# Fitting a minibinder to a lysine-lined site on an acyl-CoA thioesterase

A surface that mixes greasy side chains with lysines poses an awkward chemical problem. Nonpolar groups favor burial, while charged ones give up their water reluctantly. Lysine is a little of both, offering a charged tip for salt bridges and a hydrocarbon stem for packing. Our site, on a bacterial acyl-CoA thioesterase, presents this mixture mostly on loops.

The target sequence: MISYTFSTKVFYKDIDKMGIVYYSRYLEFFEQARTETLNNINLKIKNLEILGFYLPVIKVECTYLKSVRLEDIINIKCRIFSIPKSKLRFDYDVYKNDEKVKVASGFTEHAFLNIKKNKPVKPPTSLLNKIKAYF

The starting 70-residue minibinder: GREELRRRLREFIERELRFDARKLSEEEIDDILDLAAVVDAWERIYGGGGRYTLDELFKLAFEEFRESRS

In silico complex, binder last:
């Protein structure tokens, strides 16, 4: 499998009136973590576009387990558990206290969009070959 | 449910696309169904409000499945 942990500190811009991380900020944390996960395996988003495809999001879920507060350090573990067949799925587990406390979990699912055809396609062979190296 | 979708896809492939669905494994049928779901989601979100019928989704997904095997 592919796994990468992105870590960040929570700031005022992330906090709602209740003094905890605003629920939609977790989706932005997911994006940062998956971008770094792809970078770590040399599948930078810019390079995917040069190869002629995008990875648009078609589904997201987030489950909130515990609150996160100002200046907490969170760890977002992003994983790809399987070689994609029709879509690319990222799973996220969000922790605080040095990965000891799970605070949220979720996933995103992405289509492989061929830019010229402007339609979803099966994963390109070049992408599959890079992912297969970790399986 | 899912078993009904498998049966309907196999029937569609044979009847409408003139391809012997017995040459497709259950895994290959599921791959086509999964791709059909991706096409459907894409069109609902990004396609300007267009809708595909189930048969249209089957056709598009099967065509992409065949092209990817070339």
């Amino acid at each position: 499998m592919i796994s990468y942990t992105f870590s960040t500190k929570v700031f005022y811009k992330d906090i709602d009136k209740m003094g905890i991380v605003y629920y939609s900020r977790y989706l932005e944390f997911f994006e940062q973590a998956r971008t770094e996960t792809l970078n770590n395996i040399n599948l930078k988003i810019k390079n995917l576009e040069i190869l002629g495809f995008y990875l648009p999001v078609i589904k997201v879920e987030c489950t909130y387990l515990k609150s996160v507060r100002l200046e907490d350090i969170i760890n977002i573990k992003c994983r790809i558990f399987s070689i994609p067949k029709s879509k690319l799925r990222f799973d996220y587990d969000v922790y605080k206290n040095d990965e000891k406390v799970k605070v949220a979990s979720g996933f995103t699912e992405h289509a492989f969009l061929n830019i010229k055809k402007n339609k979803p396609v099966k994963p390109p062979t070049s992408l599959l070959n890079k992912i297969k190296a970790y399986f | 449910g899912r078993e009904e979708l498998r049966r309907r896809l196999r029937e569609f492939i044979e009847r409408e696309l003139r391809f012997d669905a017995r040459k497709l494994s259950e895994e290959e049928i599921d791959d086509i169904l999964d791709l059909a779901a991706v096409v459907d989601a894409w069109e609902r979100i990004y396609g300007g409000g267009g809708r595909y019928t189930l048969d249209e989704l089957f056709k598009l997904a099967f065509e992409e499945f065949r092209e990817s095997r070339s």

No binding has been measured here: every structure and outcome is a computational prediction. At each step a script makes replacements in the best binder so far, the incumbent, and the variant is compared with it.

## Step 1: W42F/Y46Q/E64A

In the binder's second helix, Trp42 rests on target Leu113 and Pro120, while Tyr46 lies against Pro56 and hydrogen-bonds to the Val57 backbone. Glu64, in the third helix, touches target Val121 and bonds to the Lys122 backbone.

Edited by W42F/Y46Q/E64A, the binder is predicted to bind less strongly. No reliable pose emerges. Shrinking all three side chains probably removes too much contact, though the blame cannot be divided.

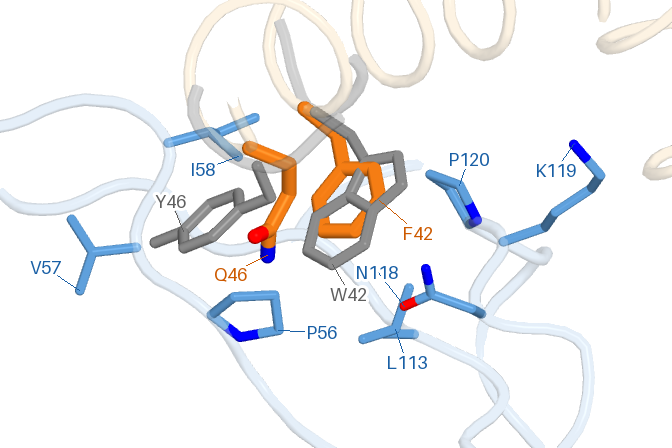
W42F and Y46Q near target Pro56, Val57, Leu113 and Pro120, with old side chains gray, new ones orange and target residues blue. Throughout, dashed lines are the polar contacts of just the one model drawn; some don't hold up in repeat predictions, and the text doesn't count them.

## Step 2: E64I

Here only Glu64 changes, the binder's contact with target Val121 and the Lys122 backbone.

In predicted binding, E64I puts the binder on par with the incumbent. Ile64 nestles against target Pro120 and Val121, and binder Asp31 and Glu67 gain salt bridges to Lys122 and Lys119, respectively. These gains may offset the lost hydrogen bond.

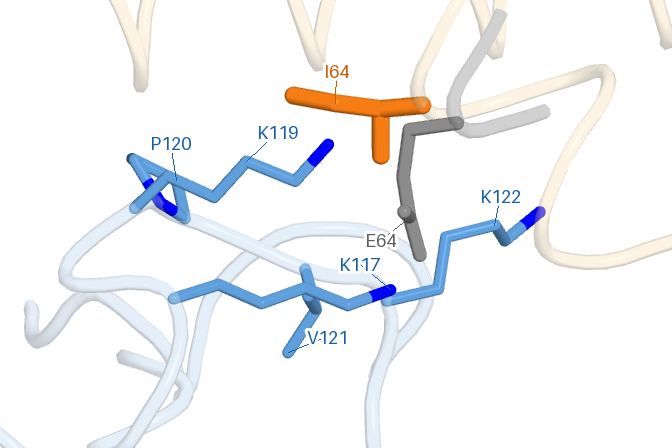
E64I beside target Pro120, Val121 and Lys122.

## Step 3: I45E/Y46R/S68A

Binder Ile45 leans on Ile58 in a target strand, Tyr46 meets Pro56 and Val57, and Ser68, in the binder's tail, touches Lys122.

The complex bearing I45E/Y46R/S68A is predicted to be looser. Glu45 and Ala68 merely graze the target, and Arg46 finds no lasting partner. Charged side chains seem a poor match for this nonpolar patch.

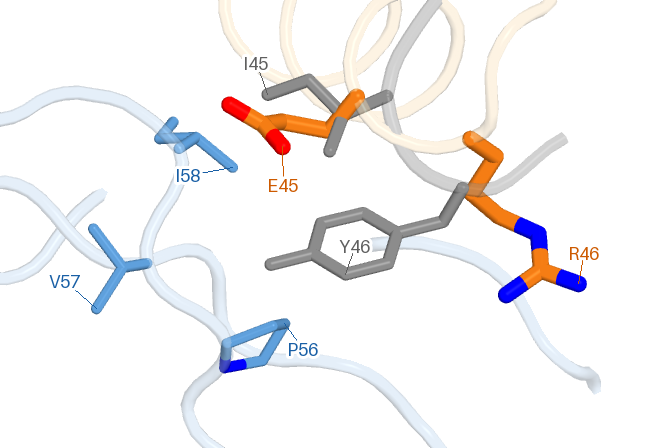
Y46R and I45E near target Pro56, Val57 and Ile58.

## Step 4: D31E/Y46E/G50A

Asp31, in the binder's second helix, forms a salt bridge with target Lys85. Tyr46 sits against Pro56 and Val57, and Gly50, in a loop, has no steady contact.

Introducing D31E/Y46E/G50A lowers the predicted affinity. Glu31 touches target Lys85 and pairs with Lys122, which also has binder Arg69's like charge nearby. Neither Glu46 nor Ala50 engages the target, and losing the tyrosine is a plausible cause.

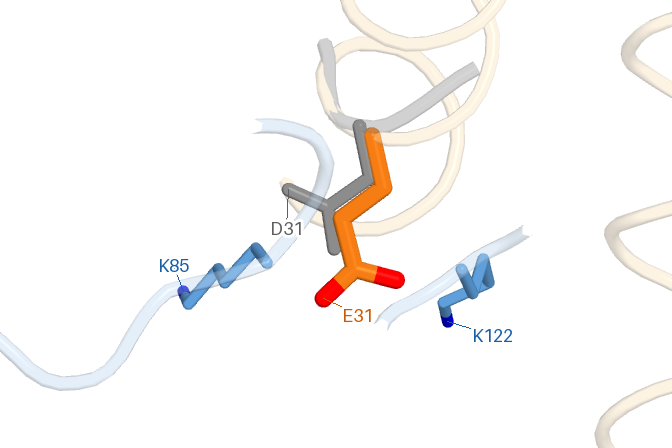
D31E with target Lys85 and Lys122.

## Step 5: D34N/A41G/E64Y

In the binder's second helix, Asp34 brushes target Ser86 and Ala41 meets Ile58. Glu64 contacts Val121 and Lys122.

The D34N/A41G/E64Y variant is expected to bind far less tightly than the incumbent, and it has no dependable pose. Glycine could weaken the helix and tyrosine could crowd the target loop, but neither effect is isolated.

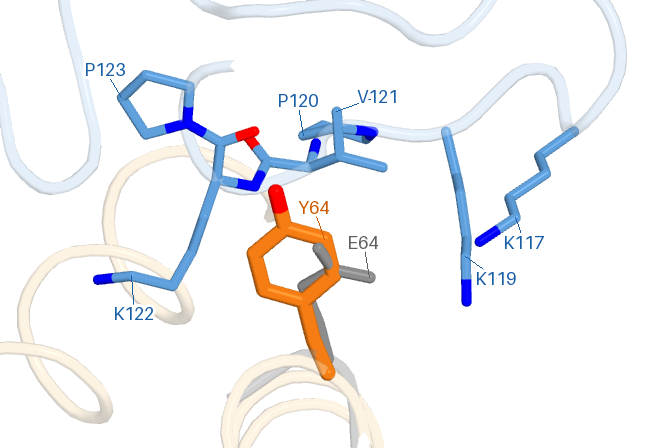
E64Y, laid onto the earlier design's pose, near target Pro120, Val121 and Lys122.

## Step 6: Y46H

Binder Tyr46, with its ring on target Pro56 and its hydrogen bond to the Val57 backbone, is now replaced on its own.

With Y46H, the binder is predicted to hold the target less strongly. His46 makes no persistent contact. Tyrosine's reach and hydroxyl apparently matter, which fits the declines seen whenever glutamine, arginine or glutamate sits here.

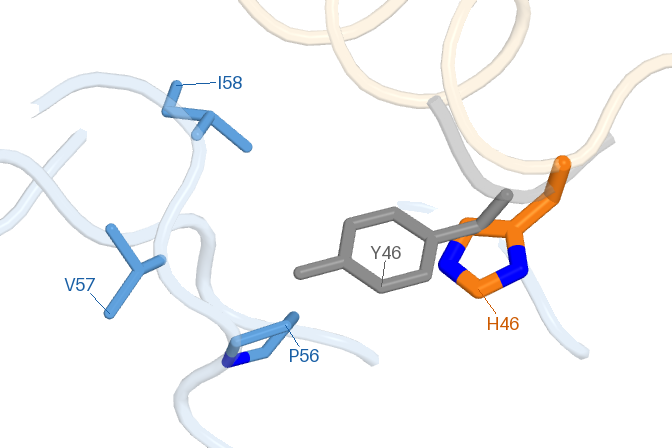
Y46H beside target Pro56, Val57 and Ile58.

## Step 7: E27P/I45A/F65L

Glu27, in the binder's second helix, pairs with target Lys85. Ile45 rests on Ile58, and Phe65, in the third helix, skims Lys122.

For modelled binding, E27P/I45A/F65L leaves the binder level with the incumbent. None of the new residues holds a contact, and Ser68 leaves Lys122. However, binder Leu35 gains Val121, Tyr46 packs against Val57, and Glu64 pairs with Lys117. The old contacts look dispensable, or at least replaceable.

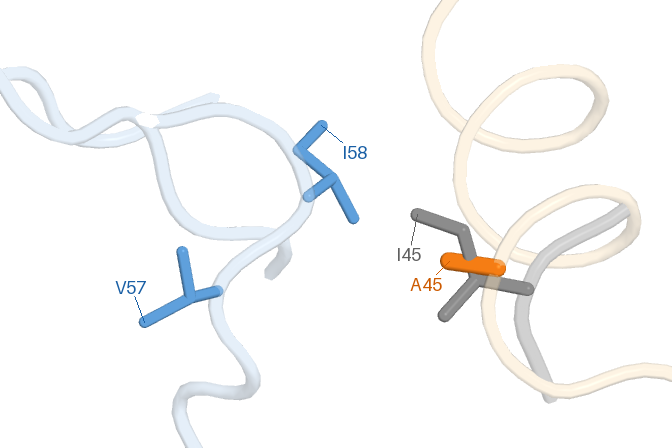
I45A opposite target Val57 and Ile58.

## Step 8: S68F

Ser68, in the binder's tail, lies against target Lys122.

The predicted complex with S68F is about as tight as the incumbent's. Phe68 keeps Lys122 and reaches Leu128 on a target helix. Why this extra packing brings no benefit is unclear from the contacts.

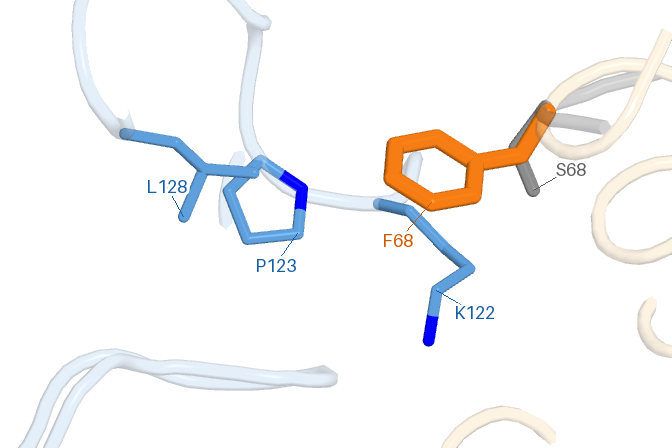
S68F near target Lys122, Pro123 and Leu128.

## Step 9: E27N/A41L/E64G

Binder Glu27 pairs with target Lys85, Ala41 touches Ile58, and Glu64 meets Val121 and Lys122.

Introducing E27N/A41L/E64G reduces the computed affinity. Asn27 loses the salt bridge, Leu41 stays on Ile58, and Gly64 keeps only a backbone-to-backbone bond with Lys122. Binder Leu35 shifts from Ser86 to Pro120 and Val121. Since step 7 tolerates losing Glu27, the bulkier leucine or helix-loosening glycine is the likelier cause.

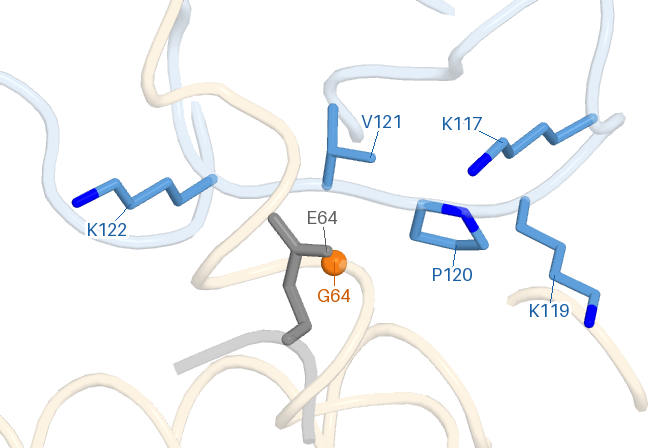
E64G beside target Pro120, Val121 and Lys122.

## Step 10: D31A/D34I/I45W

Binder Asp31 pairs with target Lys85, Asp34 brushes Ser86, and Ile45 packs against Ile58.

The D31A/D34I/I45W variant may well bind less tightly, according to the prediction. Ile34 spreads over Lys85, Ser86 and Lys87, and the Ala31 backbone bonds to Ser86, but Trp45 only grazes Val57. Both Asp31's and Glu27's salt bridges to Lys85 vanish, which the added packing may not repay.

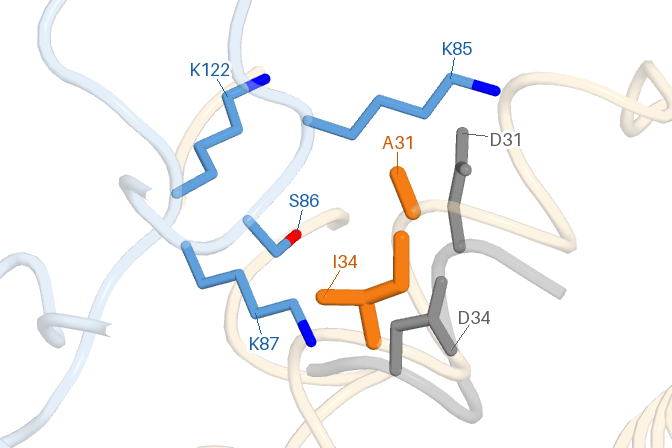
D34I and D31A along target Lys85, Ser86 and Lys87.

## Step 11: D31E/W42R/S68A

Binder Asp31 pairs with target Lys85, Trp42 covers Leu113 and Pro120, and Ser68 touches Lys122.

If the binder carries D31E/W42R/S68A, it is predicted to bind much less strongly. No trustworthy pose remains. Arginine is the main suspect, since it would bring positive charge to a nonpolar spot flanked by lysines, but it is not tested alone.

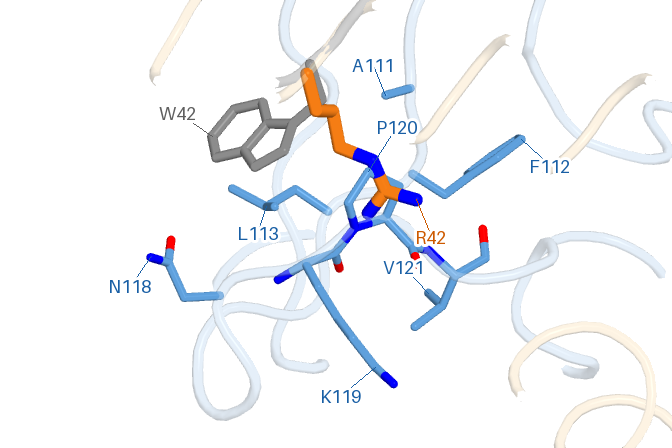
W42R, laid onto the earlier design's pose, near target Leu113, Lys119 and Pro120.

## Step 12: L35W/V38I/E64K

In the binder's second helix, Leu35 touches target Ser86, and Val38 fits among Ile58, Ser86, Lys87, Ala111 and Pro120. Glu64 contacts Val121 and Lys122.

In predicted binding, L35W/V38I/E64K makes the binder far inferior to the incumbent, with no credible pose. Extra bulk in a snug region and a lysine facing target lysines could each contribute.

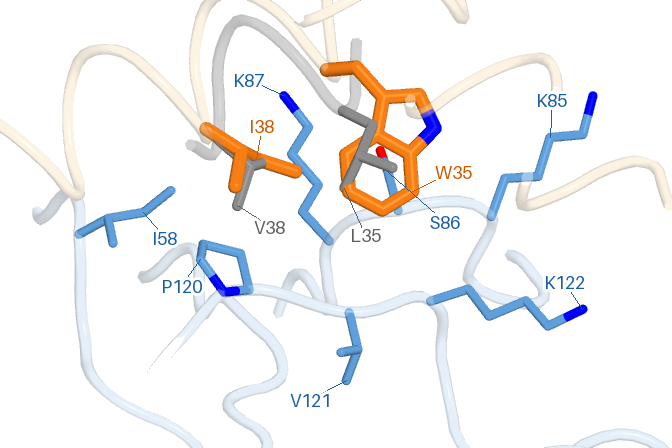
V38I and L35W near target Ile58, Ser86, Lys87 and Pro120.

## Step 13: I45F

Binder Ile45, which leans on target Ile58, is replaced alone.

The modelled complex bearing I45F is likely no tighter or looser than the incumbent's. Phe45 makes only glancing contact with Val57. As with alanine in step 7, giving up Ile58 costs nothing evident, suggesting that this position is peripheral.

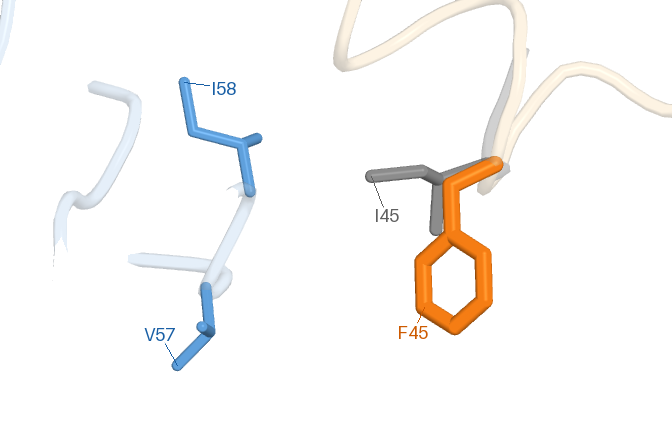
I45F beside target Val57 and Ile58.

## Step 14: W42Y/R69Y/S70L

Binder Trp42 covers target Leu113 and Pro120. Arg69 and Ser70, at the tip of the tail, have no steady partners.

Introducing W42Y/R69Y/S70L raises the predicted affinity, and the variant becomes the incumbent. Tyr42 keeps both contacts and adds Pro56, while Tyr69 and Leu70 show no settled contact in this comparison. Binder Phe65 gains Lys122, though Leu35 and Val38 leave Ser86. Broader ring packing or removing a positive charge might help, but no single replacement can take the credit.

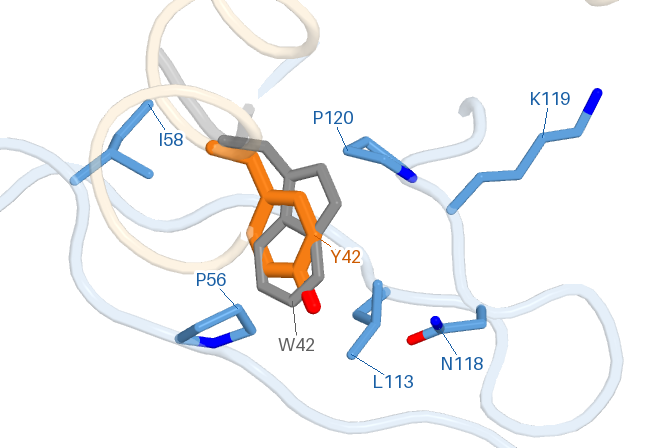
W42Y with target Pro56, Leu113 and Pro120.

## Step 15: E64I

In the new incumbent, binder Glu64 still touches target Val121 and hydrogen-bonds with Lys122.

This time the E64I variant is expected to bind more tightly, and it is carried forward. Ile64 packs against Pro120 and Val121, a natural setting for a branched hydrocarbon. Binder Leu35 and Val38 regain Ser86, while Asp31 loses some contact with Lys85 and Ser86. The same replacement is neutral in step 2, so its value appears to depend on the surrounding sequence.

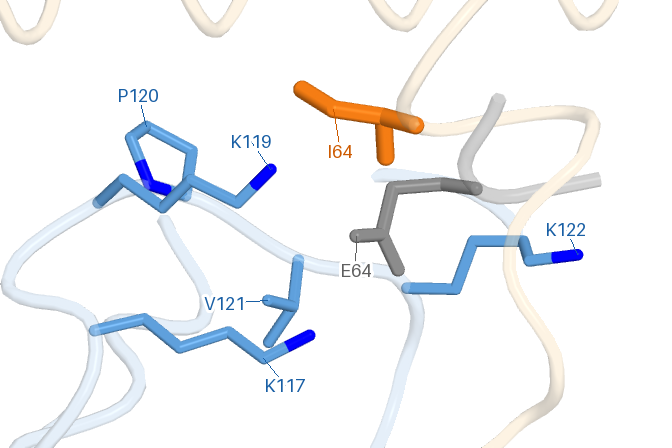
E64I against target Pro120, Val121 and Lys122.

## Step 16: E67R

Glu67, in the binder's tail, now forms a salt bridge with target Lys119, and its backbone bonds to Lys122.

Edited by E67R, the binder is predicted to bind far less strongly. Arg67 sits close to target Lys117, and binder Tyr69 loses the packing it has by now acquired on Lys122, Pro123 and Leu128. Turning attraction into repulsion probably dislodges the tail.

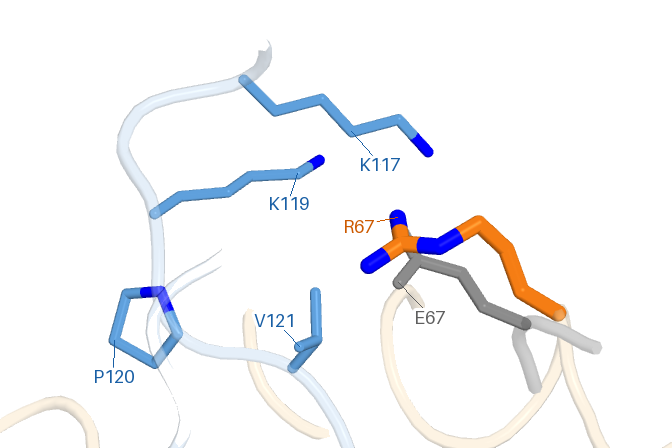
E67R near target Lys117 and Lys119.

## Step 17: D31Y/Y42W/E43Q

Binder Asp31 pairs with target Lys85, and Tyr42 covers Pro56, Leu113 and Pro120. Neighboring Glu43 has no regular partner.

In computed binding, D31Y/Y42W/E43Q makes the binder superior to the incumbent, which it replaces. Tyr31 packs along Lys85 and Ser86 and bonds to the Lys85 backbone. The restored Trp42 spans Leu113, Asn118, Lys119 and Pro120, while Gln43 stays unengaged. Binder Leu70 moves from Asn114 and Lys117 to Phe53. Wider aromatic packing plausibly outweighs the lost salt bridge, though the contributions cannot be separated.

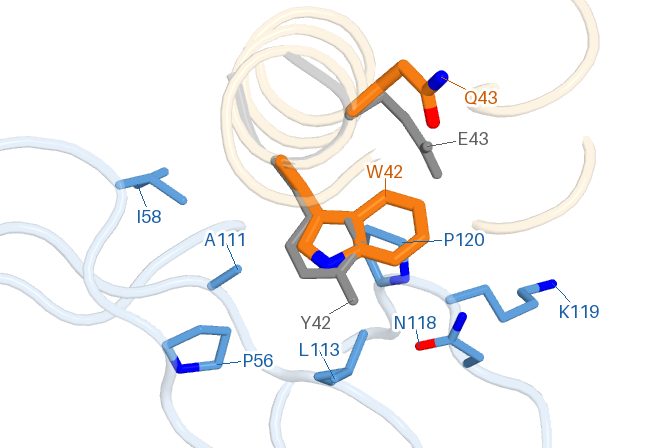
Y42W and E43Q near target Leu113, Asn118, Lys119 and Pro120.

## Step 18: L35F

Binder Leu35 rests against target Ser86.

The complex bearing L35F is predicted to be much looser. Phe35 keeps Ser86 and adds Lys122, while binder Leu70 leaves Phe53. The contacts hardly explain so large a drop. A ring may disturb how the binder seats, which would also fit tryptophan in step 12.

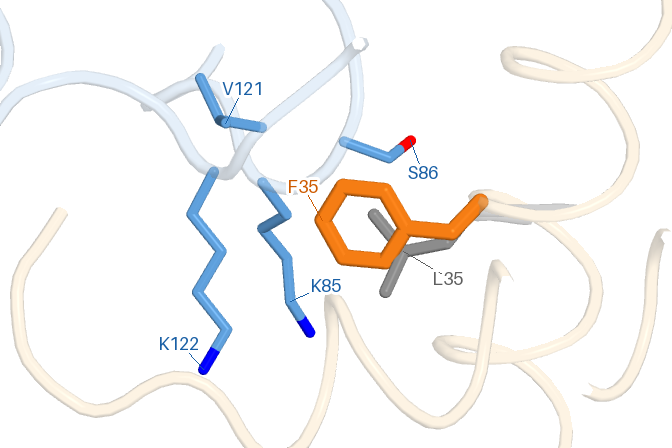
L35F with target Ser86 and Lys122.

## What this target wants from a binder

The best design comes from step 17 and differs from the start by D31Y/E43Q/E64I/R69Y/S70L. It is predicted to bind far better than the starting binder, with a confidently modelled interface.

The final sequence: GREELRRRLREFIERELRFDARKLSEEEIDYILDLAAVVDAWQRIYGGGGRYTLDELFKLAFEIFRESYL

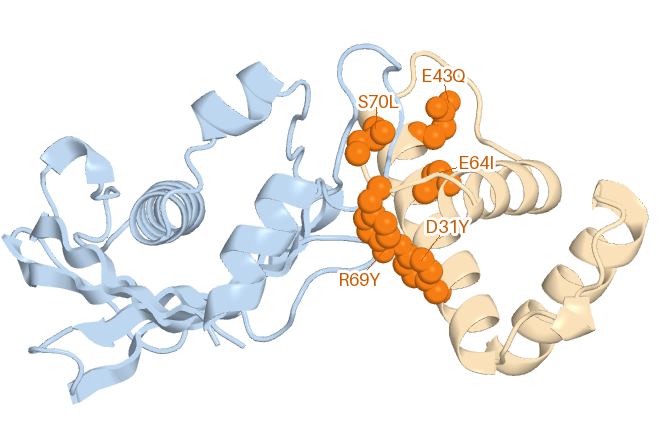
The whole final complex, with the target pale blue, the binder pale orange and side chains that differ from the start as orange spheres.

The predictions favor a largely nonpolar face on the binder's second helix. Compact Val38 and Ala41 meet target Ile58, a large aromatic at 42 covers Leu113 and Pro120, and Tyr46 reaches Pro56 and the Val57 backbone. Leucine suits position 35, and tyrosine at 31 can pack along target Lys85 while bonding to its backbone. Positions 27 and 45 look more forgiving.

Toward the binder's C-terminus, the predictions favor isoleucine at 64 against target Pro120 and Val121, and glutamate at 67 facing Lys119. In the final model, binder Tyr69 packs on Lys122 and Leu128 and Leu70 on Phe53, although their individual worth is untested.

The clearest things to avoid are replacing Tyr46, putting an aromatic ring at 35, and placing positive charge at 67. Positive charge at 42 or 64 and glycine in the contact helices also look risky, but appear only alongside other replacements.